# An antibody Fv against a riboflavin kinase

How can one binding surface cover exposed hydrocarbon while also satisfying the polar groups beside it? That is the problem posed by this riboflavin kinase sequence from the Parcubacteria group. The site combines nonpolar helical side chains, a strand bearing histidine, and loops offering backbone hydrogen bonds and an acidic side chain. All structures and binding effects here, however plausible, are computed predictions rather than measurements.

Target: MKSTYTGIVQKGIKRGQALGFPTANISLDDHAVSGIYAARVALEGKEYSAAAFVDHERKVLEAHVLDFSGDLYGKEITIELLQKIRDNKKFENDNALRAAIADDVARIRAYFQNV

Starting Fv: VH: EVQLVESGGGLVQPGGSLRLSCAASGYTYSKKHMHWVRQAPGKGLEWVGMIGMYDGITRFNPNFKDRFTISADTSKNTAYLQMNSLRAEDTAVYYCATELQLVNVIAYWGQGTLVTVSS VL: DIQMTQSPSSLSASVGDRVTITCKSSQSIYYHFYKMDLLAWYQQKPGKAPKLLIYWAFILQSGVPSRFSGSGSGTDFTLTISSLQPEDFATYYCQQNLGYPRTFGQGTKVEIK

This is the structural model for those sequences.
């Protein structure tokens, strides 16, 4: 299984707004990878910690780049998947989904050793 | 454990300049964002801007971009707010602050330093 | 800019009362990646720096008492103190974290009778 993906960042869902949470999405054609990961993003010679999500419906690998506030659109990035946190699953309601995402965030934070 | 200490506040004449410092300790990696937030006497909180300590990328409240600059010295784990062309309305307590990792929310604040702009 | 408007500007309440403070944003602050509204609540006591209470509209910061809770979505948000305590006398601010510049509400002062 390939653990590293390189691509040009595509426009996000909230186009036209200056985002305080920079995210990137790149095309993904690897059906063998799925779920939510702790990740590393390489951008313009620097490396950042990241949370990554595989979206098979949109055929993208999407990442929130930690401690980064610049512009991502149109730049080339490399996303390295480091540790799988959770498989995708369906939730009965929004509260269950939000609780799972909060737990995902806590586990990714722990992976990067910020206690 | 994270500690932020602002310094450099004081009395300054209108039209003058002042540089504030924010020294950080208690965390071991220099990648976090550092924010400046101010509060005029009896008023609410106003975000001034931020700098990425790892990459030097800044974001500013448009109200300040012409007169204020933000910089960092990563070897000292210190961020700076350079304030120029100061006006009476810039009188405020200036806080530095940093984020919870991953969620990008301001969580750790310094004690603040008072800047008074008065003849 | 995303404007944040709090209501009320001030209130007086007794120890033990349930207190609610509202915050409205001028536009949605929902973030697709985490599927969360990017709203924070801060408490500030006189002469002190603000203290984070809640982030992402409803997640309680570590060490914050469970009598504090957040709710709401989209543009309308509420901070609730289920049983007001003497130490809850303070000014409360909401803040959006979706866009630049970051913006705060004007504050709500809570006075204990």

The prefixes H: and L: mark the binder's heavy and light chains, and unprefixed residues belong to the target. Numbering is sequential along each chain rather than following an antibody scheme. Each mutant is built from, and compared with, the best design so far, called the parent.

## His64 and the neighbouring helix

H:N104M, in CDR-H3, is predicted to hurt binding badly. H:Asn104 lies against Phe21 and hydrogen-bonds to His64. Methionine cannot reproduce that bond and finds no lasting contact, and the Fv docks differently. The polar link may help hold this parent in place.

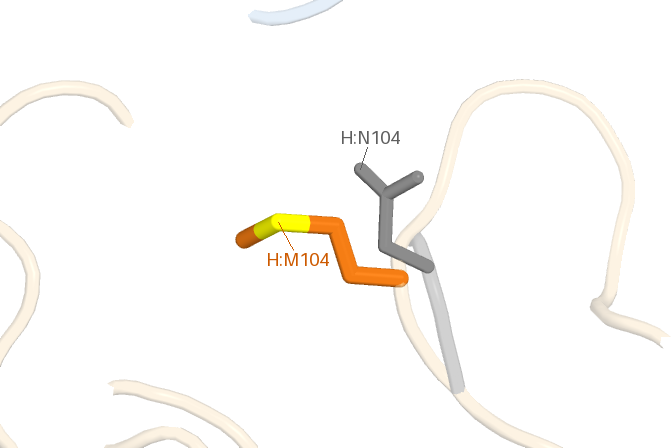
H:N104M, with the old binder laid onto the new pose, shows the old side chain in gray and the new in orange, while no target residue (blue in these close-ups) is near enough to draw. The close-ups each come from a single predicted structure, whose polar contacts are dashed; the text goes by what most predictions agree on, which may be fewer bonds.

L:Y34L, in CDR-L1, is a large step backward in predicted binding. The tyrosine contacts Phe21, His64 and Ile101 and hydrogen-bonds to His64. Leucine has neither ring nor hydroxyl, and it ends up against Ala110 in a different pose. Both mutants so far remove a bond to His64 and reposition the binder.

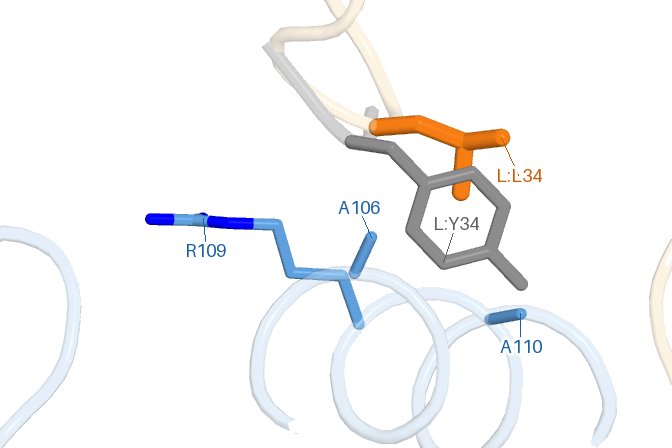
L:Y34L is shown near Ala106, Arg109 and Ala110, with the old binder laid onto the new pose.

In silico, L:I59V should raise affinity. This CDR-L2 isoleucine only grazes Ala102, and the shorter valine makes no consistent contact, but nearby L:Trp56 now rests against Ala102. Trimming the side chain may let the tryptophan settle onto the helix. L:I59V is carried forward.

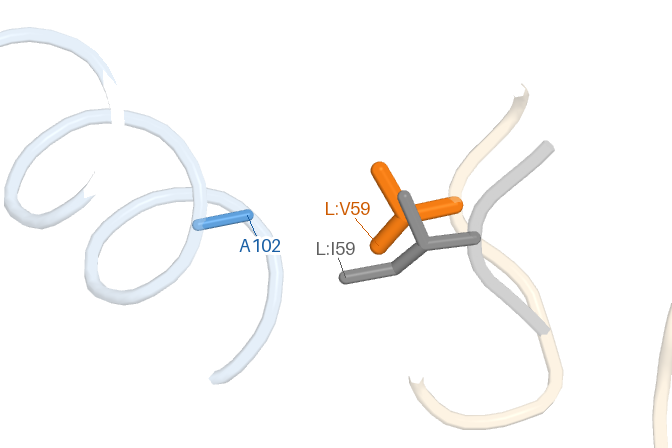
L:I59V is shown beside Ala102.

H:L100F/L:Y34F matches the parent in predicted binding and is not kept. At H:100, in CDR-H3, leucine brushes Arg109, and phenylalanine brushes Arg109 and Val115. L:Phe34 retains the tyrosine's packing with His64, Ile101 and Val105. In this parent the tyrosine already lacks its hydrogen bond to His64, so the hydroxyl may have little to contribute.

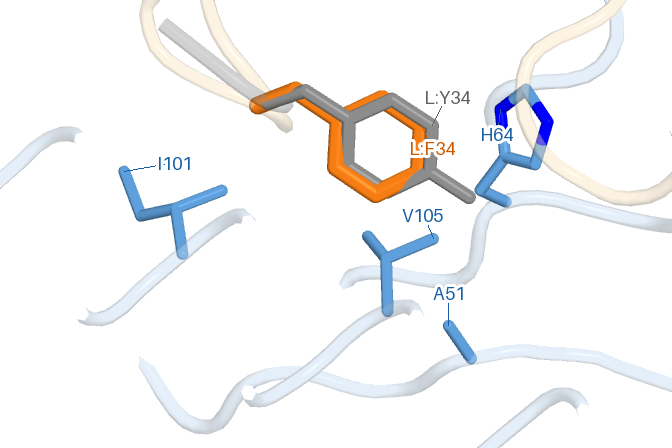
L:Y34F is shown with Ala51, His64, Ile101 and Val105.

## The helical face and the Asp67 loop

H:E99Q/L:K35R appears in the model to weaken binding severely. In the parent, H:Glu99 of CDR-H3 sits near the like-charged Asp67, while L:Lys35 of CDR-L1 lies along Leu97 and Ile101. Glutamine should relieve the repulsion, and arginine keeps the positive charge with a broader tip. Yet no reliable pose emerges, so we have no new contacts to read and cannot blame either mutation alone.

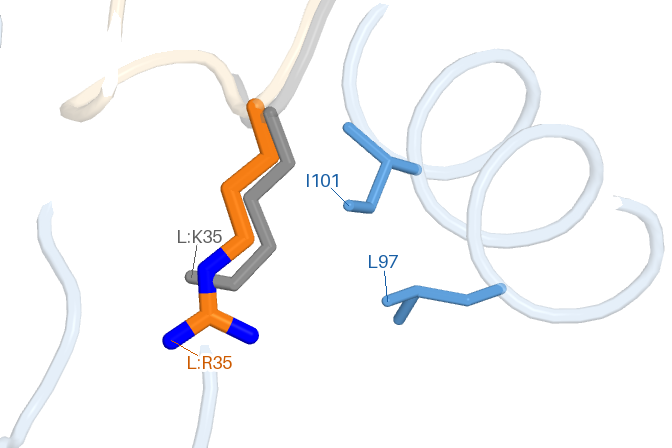
L:K35R is shown near Leu97 and Ile101, with the mutant laid onto the parent's pose.

H:V103Y/L:F58W is another major setback in computed binding. H:Val103 of CDR-H3 lightly touches Val105 and Arg109, and L:Phe58 of CDR-L2 leans on Arg98. Both replacements add bulk beside the helix, and the mutant cannot be placed with confidence. Crowding is a possible cause, though the mutations are not tested separately.

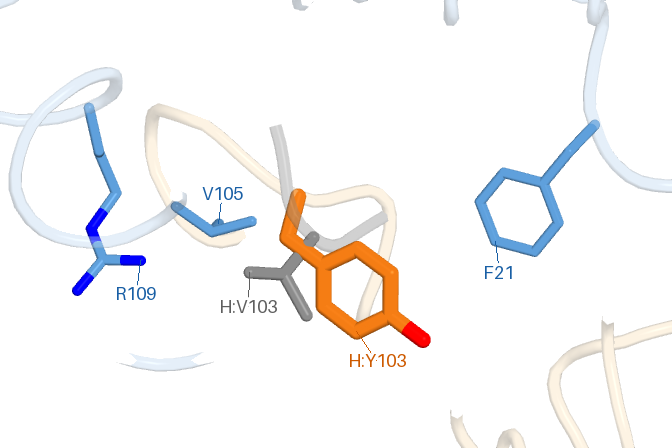
H:V103Y is shown near Phe21, Val105 and Arg109, with the mutant laid onto the parent's pose.

H:H33L/L:L98V is expected to raise affinity. H:His33 of CDR-H1 contacts Asp67, Phe68 and Ser69, with hydrogen bonds to the backbone of the first two. Leucine gives up those bonds but still lies against Asp67 and Phe68. In CDR-L3, L:Leu98 only skims Gln17, Leu19 and Phe21, whereas valine sits firmly against Phe21.

The close approach of H:Glu99 to Asp67 also disappears. Better nonpolar fit and less repulsion could both contribute, and neither mutation can take the credit alone. Both enter the parent.

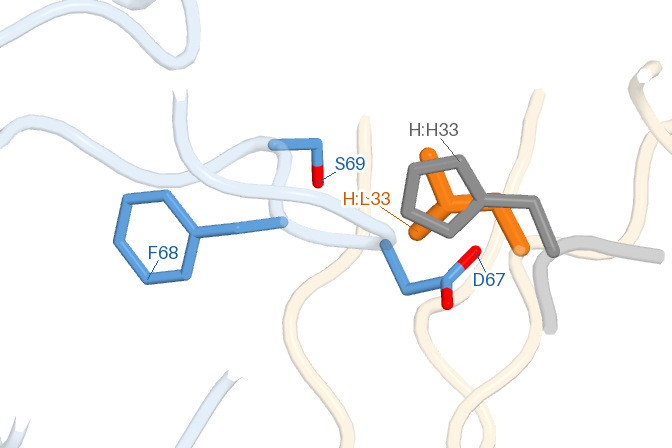
H:H33L is shown with Asp67, Phe68 and Ser69.

H:K32H, in CDR-H1, falls far below the parent in predicted binding. The lysine just reaches Asp67, while the shorter, mostly neutral histidine holds no contact. H:Leu33 loses Asp67 and Phe68, H:Lys31 loses its bond to the Glu47 backbone, and H:Asp55 gains bonds to Ser69. A positive charge near Asp67 may matter more than such a light contact suggests.

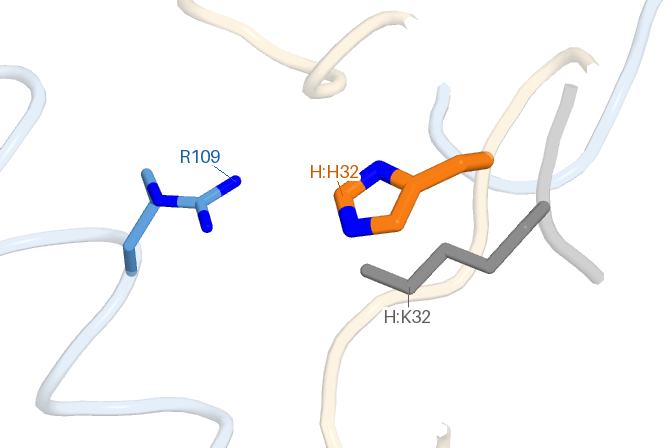
H:K32H is shown with Arg109, with the old binder laid onto the new pose.

## His64 and the Gly20 loop

H:N104M, made on the present parent, seems not to matter for predicted binding and is not adopted. Methionine trades the hydrogen bond to His64 for packing against Pro22 and His64, which may compensate. Its earlier cost evidently depends on the background. The contact losses at H:Lys31 and H:Leu33 seen with H:K32H recur here, so they alone cannot explain that mutant's decline.

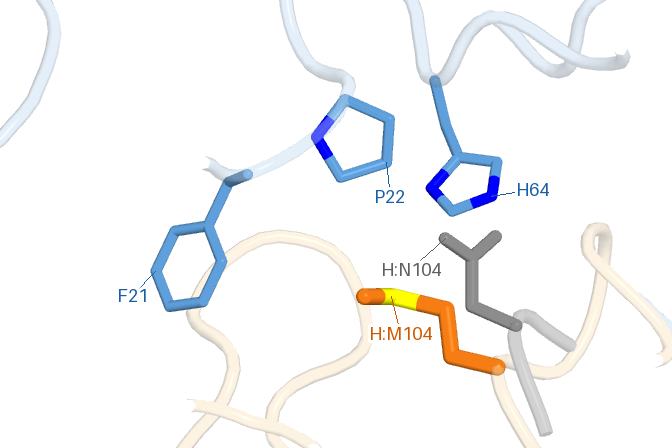
H:N104M is shown with Phe21, Pro22 and His64.

H:L100F/L:Y100W is much worse than the parent in modelled binding. H:Leu100 packs against Arg109 and L:Tyr100 of CDR-L3 against Gly20, but the larger replacements keep only glancing contacts, phenylalanine with Arg109 and tryptophan with Leu19 and Gly20. H:Asp55 also loses Lys46 and Tyr48. Since H:L100F was tolerated earlier, the tryptophan is suspect, but the parent and accompanying mutation differ.

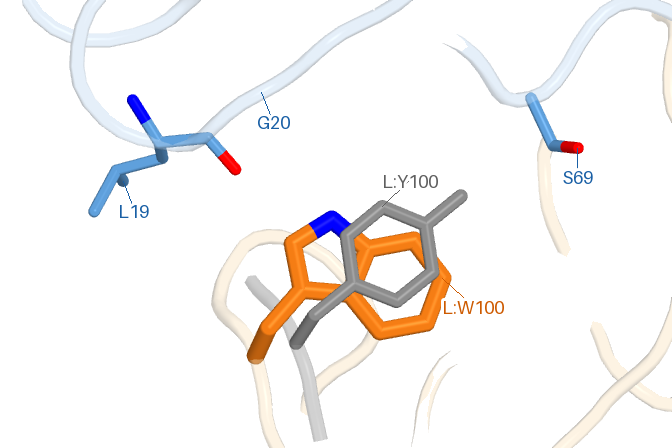
L:Y100W is shown with Leu19, Gly20 and Ser69.

In silico, L:Y34M should leave affinity about the same. Methionine keeps the tyrosine's contacts with His64 and Val105 but drops Ile101. Meanwhile H:Gln101 gains a hydrogen bond to Asp67 and H:Leu102 reaches His64, perhaps offsetting the loss. The parent stays, although a ring now appears dispensable at L:34.

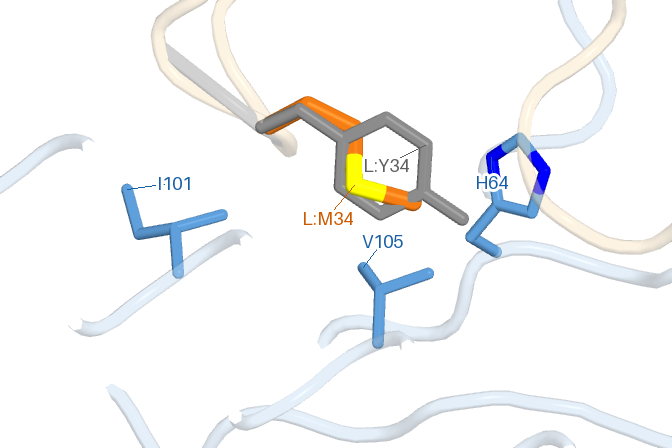
L:Y34M is shown with His64, Ile101 and Val105.

L:N97S, in CDR-L3, also ties with the parent in predicted binding and is set aside. Asparagine makes only marginal contact with Phe21, and serine makes none that persists. Exchanging small polar residues here probably removes little of value.

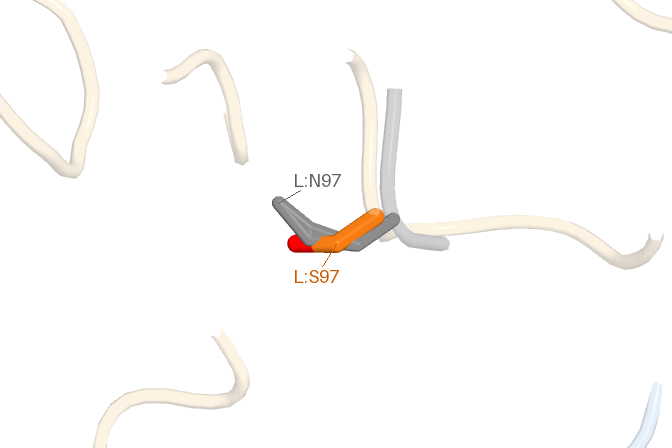
L:N97S is shown with no target residue close enough to draw.

## Around Ser69 and Ile101

H:D55H, in CDR-H2, has no evident effect on computed binding. Aspartate contacts Lys46 and hydrogen-bonds to Tyr48. Histidine instead lies against Tyr48, Phe68 and Ser69, bonding to both the backbone and side chain of Ser69. However, H:Arg59 loses its packing with Ser69, and L:Leu38 with Phe21. The new contacts seem to replace old ones rather than add to them, and the aspartate stays.

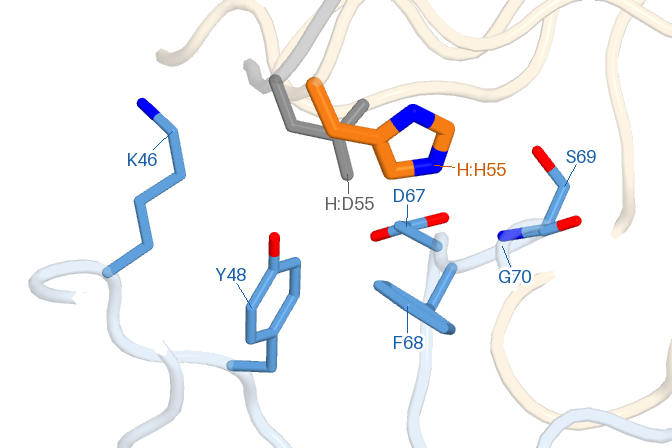
H:D55H is shown with Lys46, Tyr48, Asp67, Phe68, Ser69 and Gly70.

L:Y34L, made on the present parent, is an improvement in predicted binding. Where tyrosine presses against His64, Ile101 and Val105, leucine only brushes the latter two. H:Leu102 now reaches His64, and H:Gln101 both contacts and hydrogen-bonds to Asp67, although H:Leu100 loses Arg109 and L:Leu38 loses Phe21.

Removing the ring may let CDR-H3 seat better, but methionine allows similar changes without a gain, so the explanation is incomplete. Unlike in the starting design, the mutation here takes away no hydrogen bond to His64, which may account for the reversal. L:Y34L is carried forward.

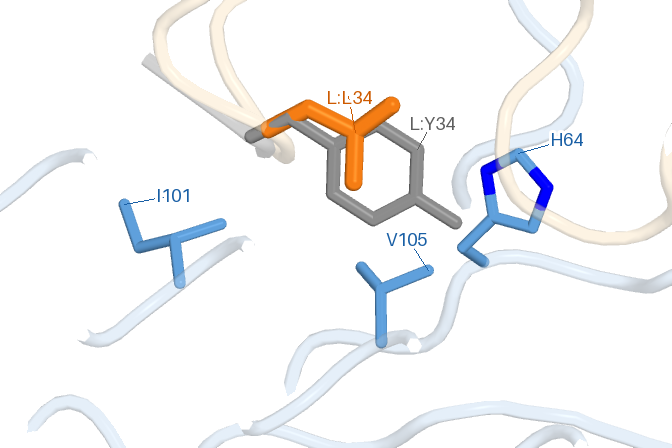
L:Y34L is shown with His64, Ile101 and Val105.

H:R59L/L:Y31D is expected to lower affinity sharply. H:Arg59 of CDR-H2 lies against Ser69 and bonds to its backbone. L:Tyr31 of CDR-L1 contacts Phe21 and His64 and hydrogen-bonds to Thr23 and His64. Leucine cannot donate the arginine's bond, and aspartate replaces an aromatic surface with a charge. No trustworthy pose results, and either change could be responsible.

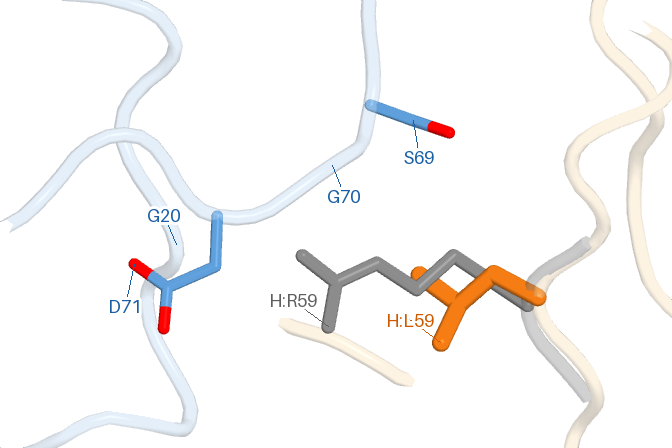
H:R59L is shown near Gly20, Ser69, Gly70 and Asp71, with the mutant laid onto the parent's pose.

L:L34A underperforms the parent in predicted binding and is dropped. Leucine brushes Ile101 and Val105, while alanine reaches only Ile101. H:Leu100 regains Arg109 and L:Trp56 gains Ile101, but H:Gln101 loses its packing with Asp67 and its backbone bond to Arg109, and H:Leu102 loses Ala51. Some bulk at L:34 may be needed to support CDR-H3.

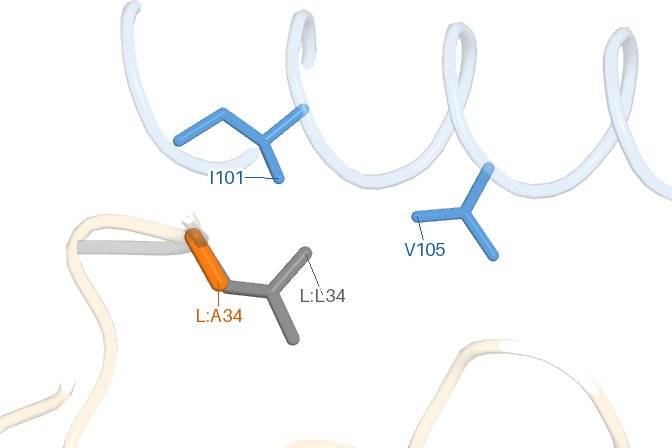
L:L34A is shown with Ile101 and Val105.

## What this target wants

The best design carries H:H33L/L:Y34L/L:I59V/L:L98V. Its interface is modelled with confidence, and its predicted binding is far better than that of the starting Fv.

Final Fv: VH: EVQLVESGGGLVQPGGSLRLSCAASGYTYSKKLMHWVRQAPGKGLEWVGMIGMYDGITRFNPNFKDRFTISADTSKNTAYLQMNSLRAEDTAVYYCATELQLVNVIAYWGQGTLVTVSS VL: DIQMTQSPSSLSASVGDRVTITCKSSQSIYYHFLKMDLLAWYQQKPGKAPKLLIYWAFVLQSGVPSRFSGSGSGTDFTLTISSLQPEDFATYYCQQNVGYPRTFGQGTKVEIK

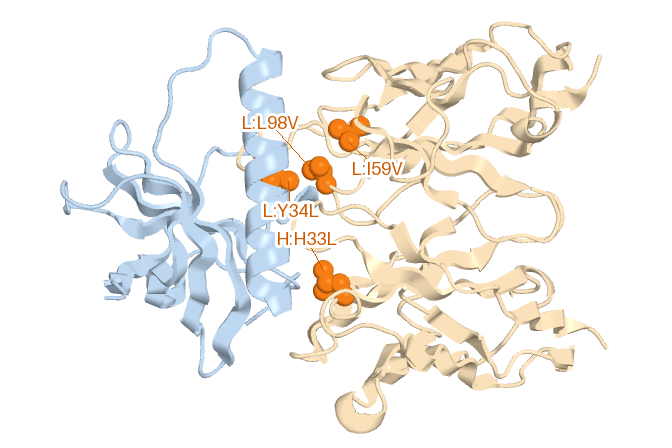
The final complex is shown with the target in pale blue, the binder in pale orange, and side chains that differ from the start as orange spheres.

The predictions favor a nonpolar centre supported by well-placed hydrogen bonds. H:Leu102 spans His64, Leu66, Val105 and Ile108, L:Phe33 covers the strand from Glu62 to His64, and L:Trp56 covers Ala102 and Val105. These positions are never mutated, so their importance is inferred from structure. The same holds for H:Gln101, which bonds to Asp67 and Arg109. Among the other polar links, L:Tyr31 bonds to Thr23 and His64, and H:Arg59 to the Ser69 backbone.

Modest aliphatic side chains are favored around this centre: valine at L:59, leucine at H:33 together with valine at L:98, and leucine at L:34 once those are in place. Lysine is preferred to histidine at H:32, near Asp67. H:55 accepts aspartate or histidine, L:97 asparagine or serine, and H:104 tolerates methionine only in the later background.

The predictions argue against shrinking L:34 to alanine, against the paired mutations that enlarge side chains facing the helix and the Gly20 loop, and against replacing H:Arg59 and L:Tyr31 together. Above all, avoid removing a hydrogen bond to His64 before the rest of the interface can hold the pose without it.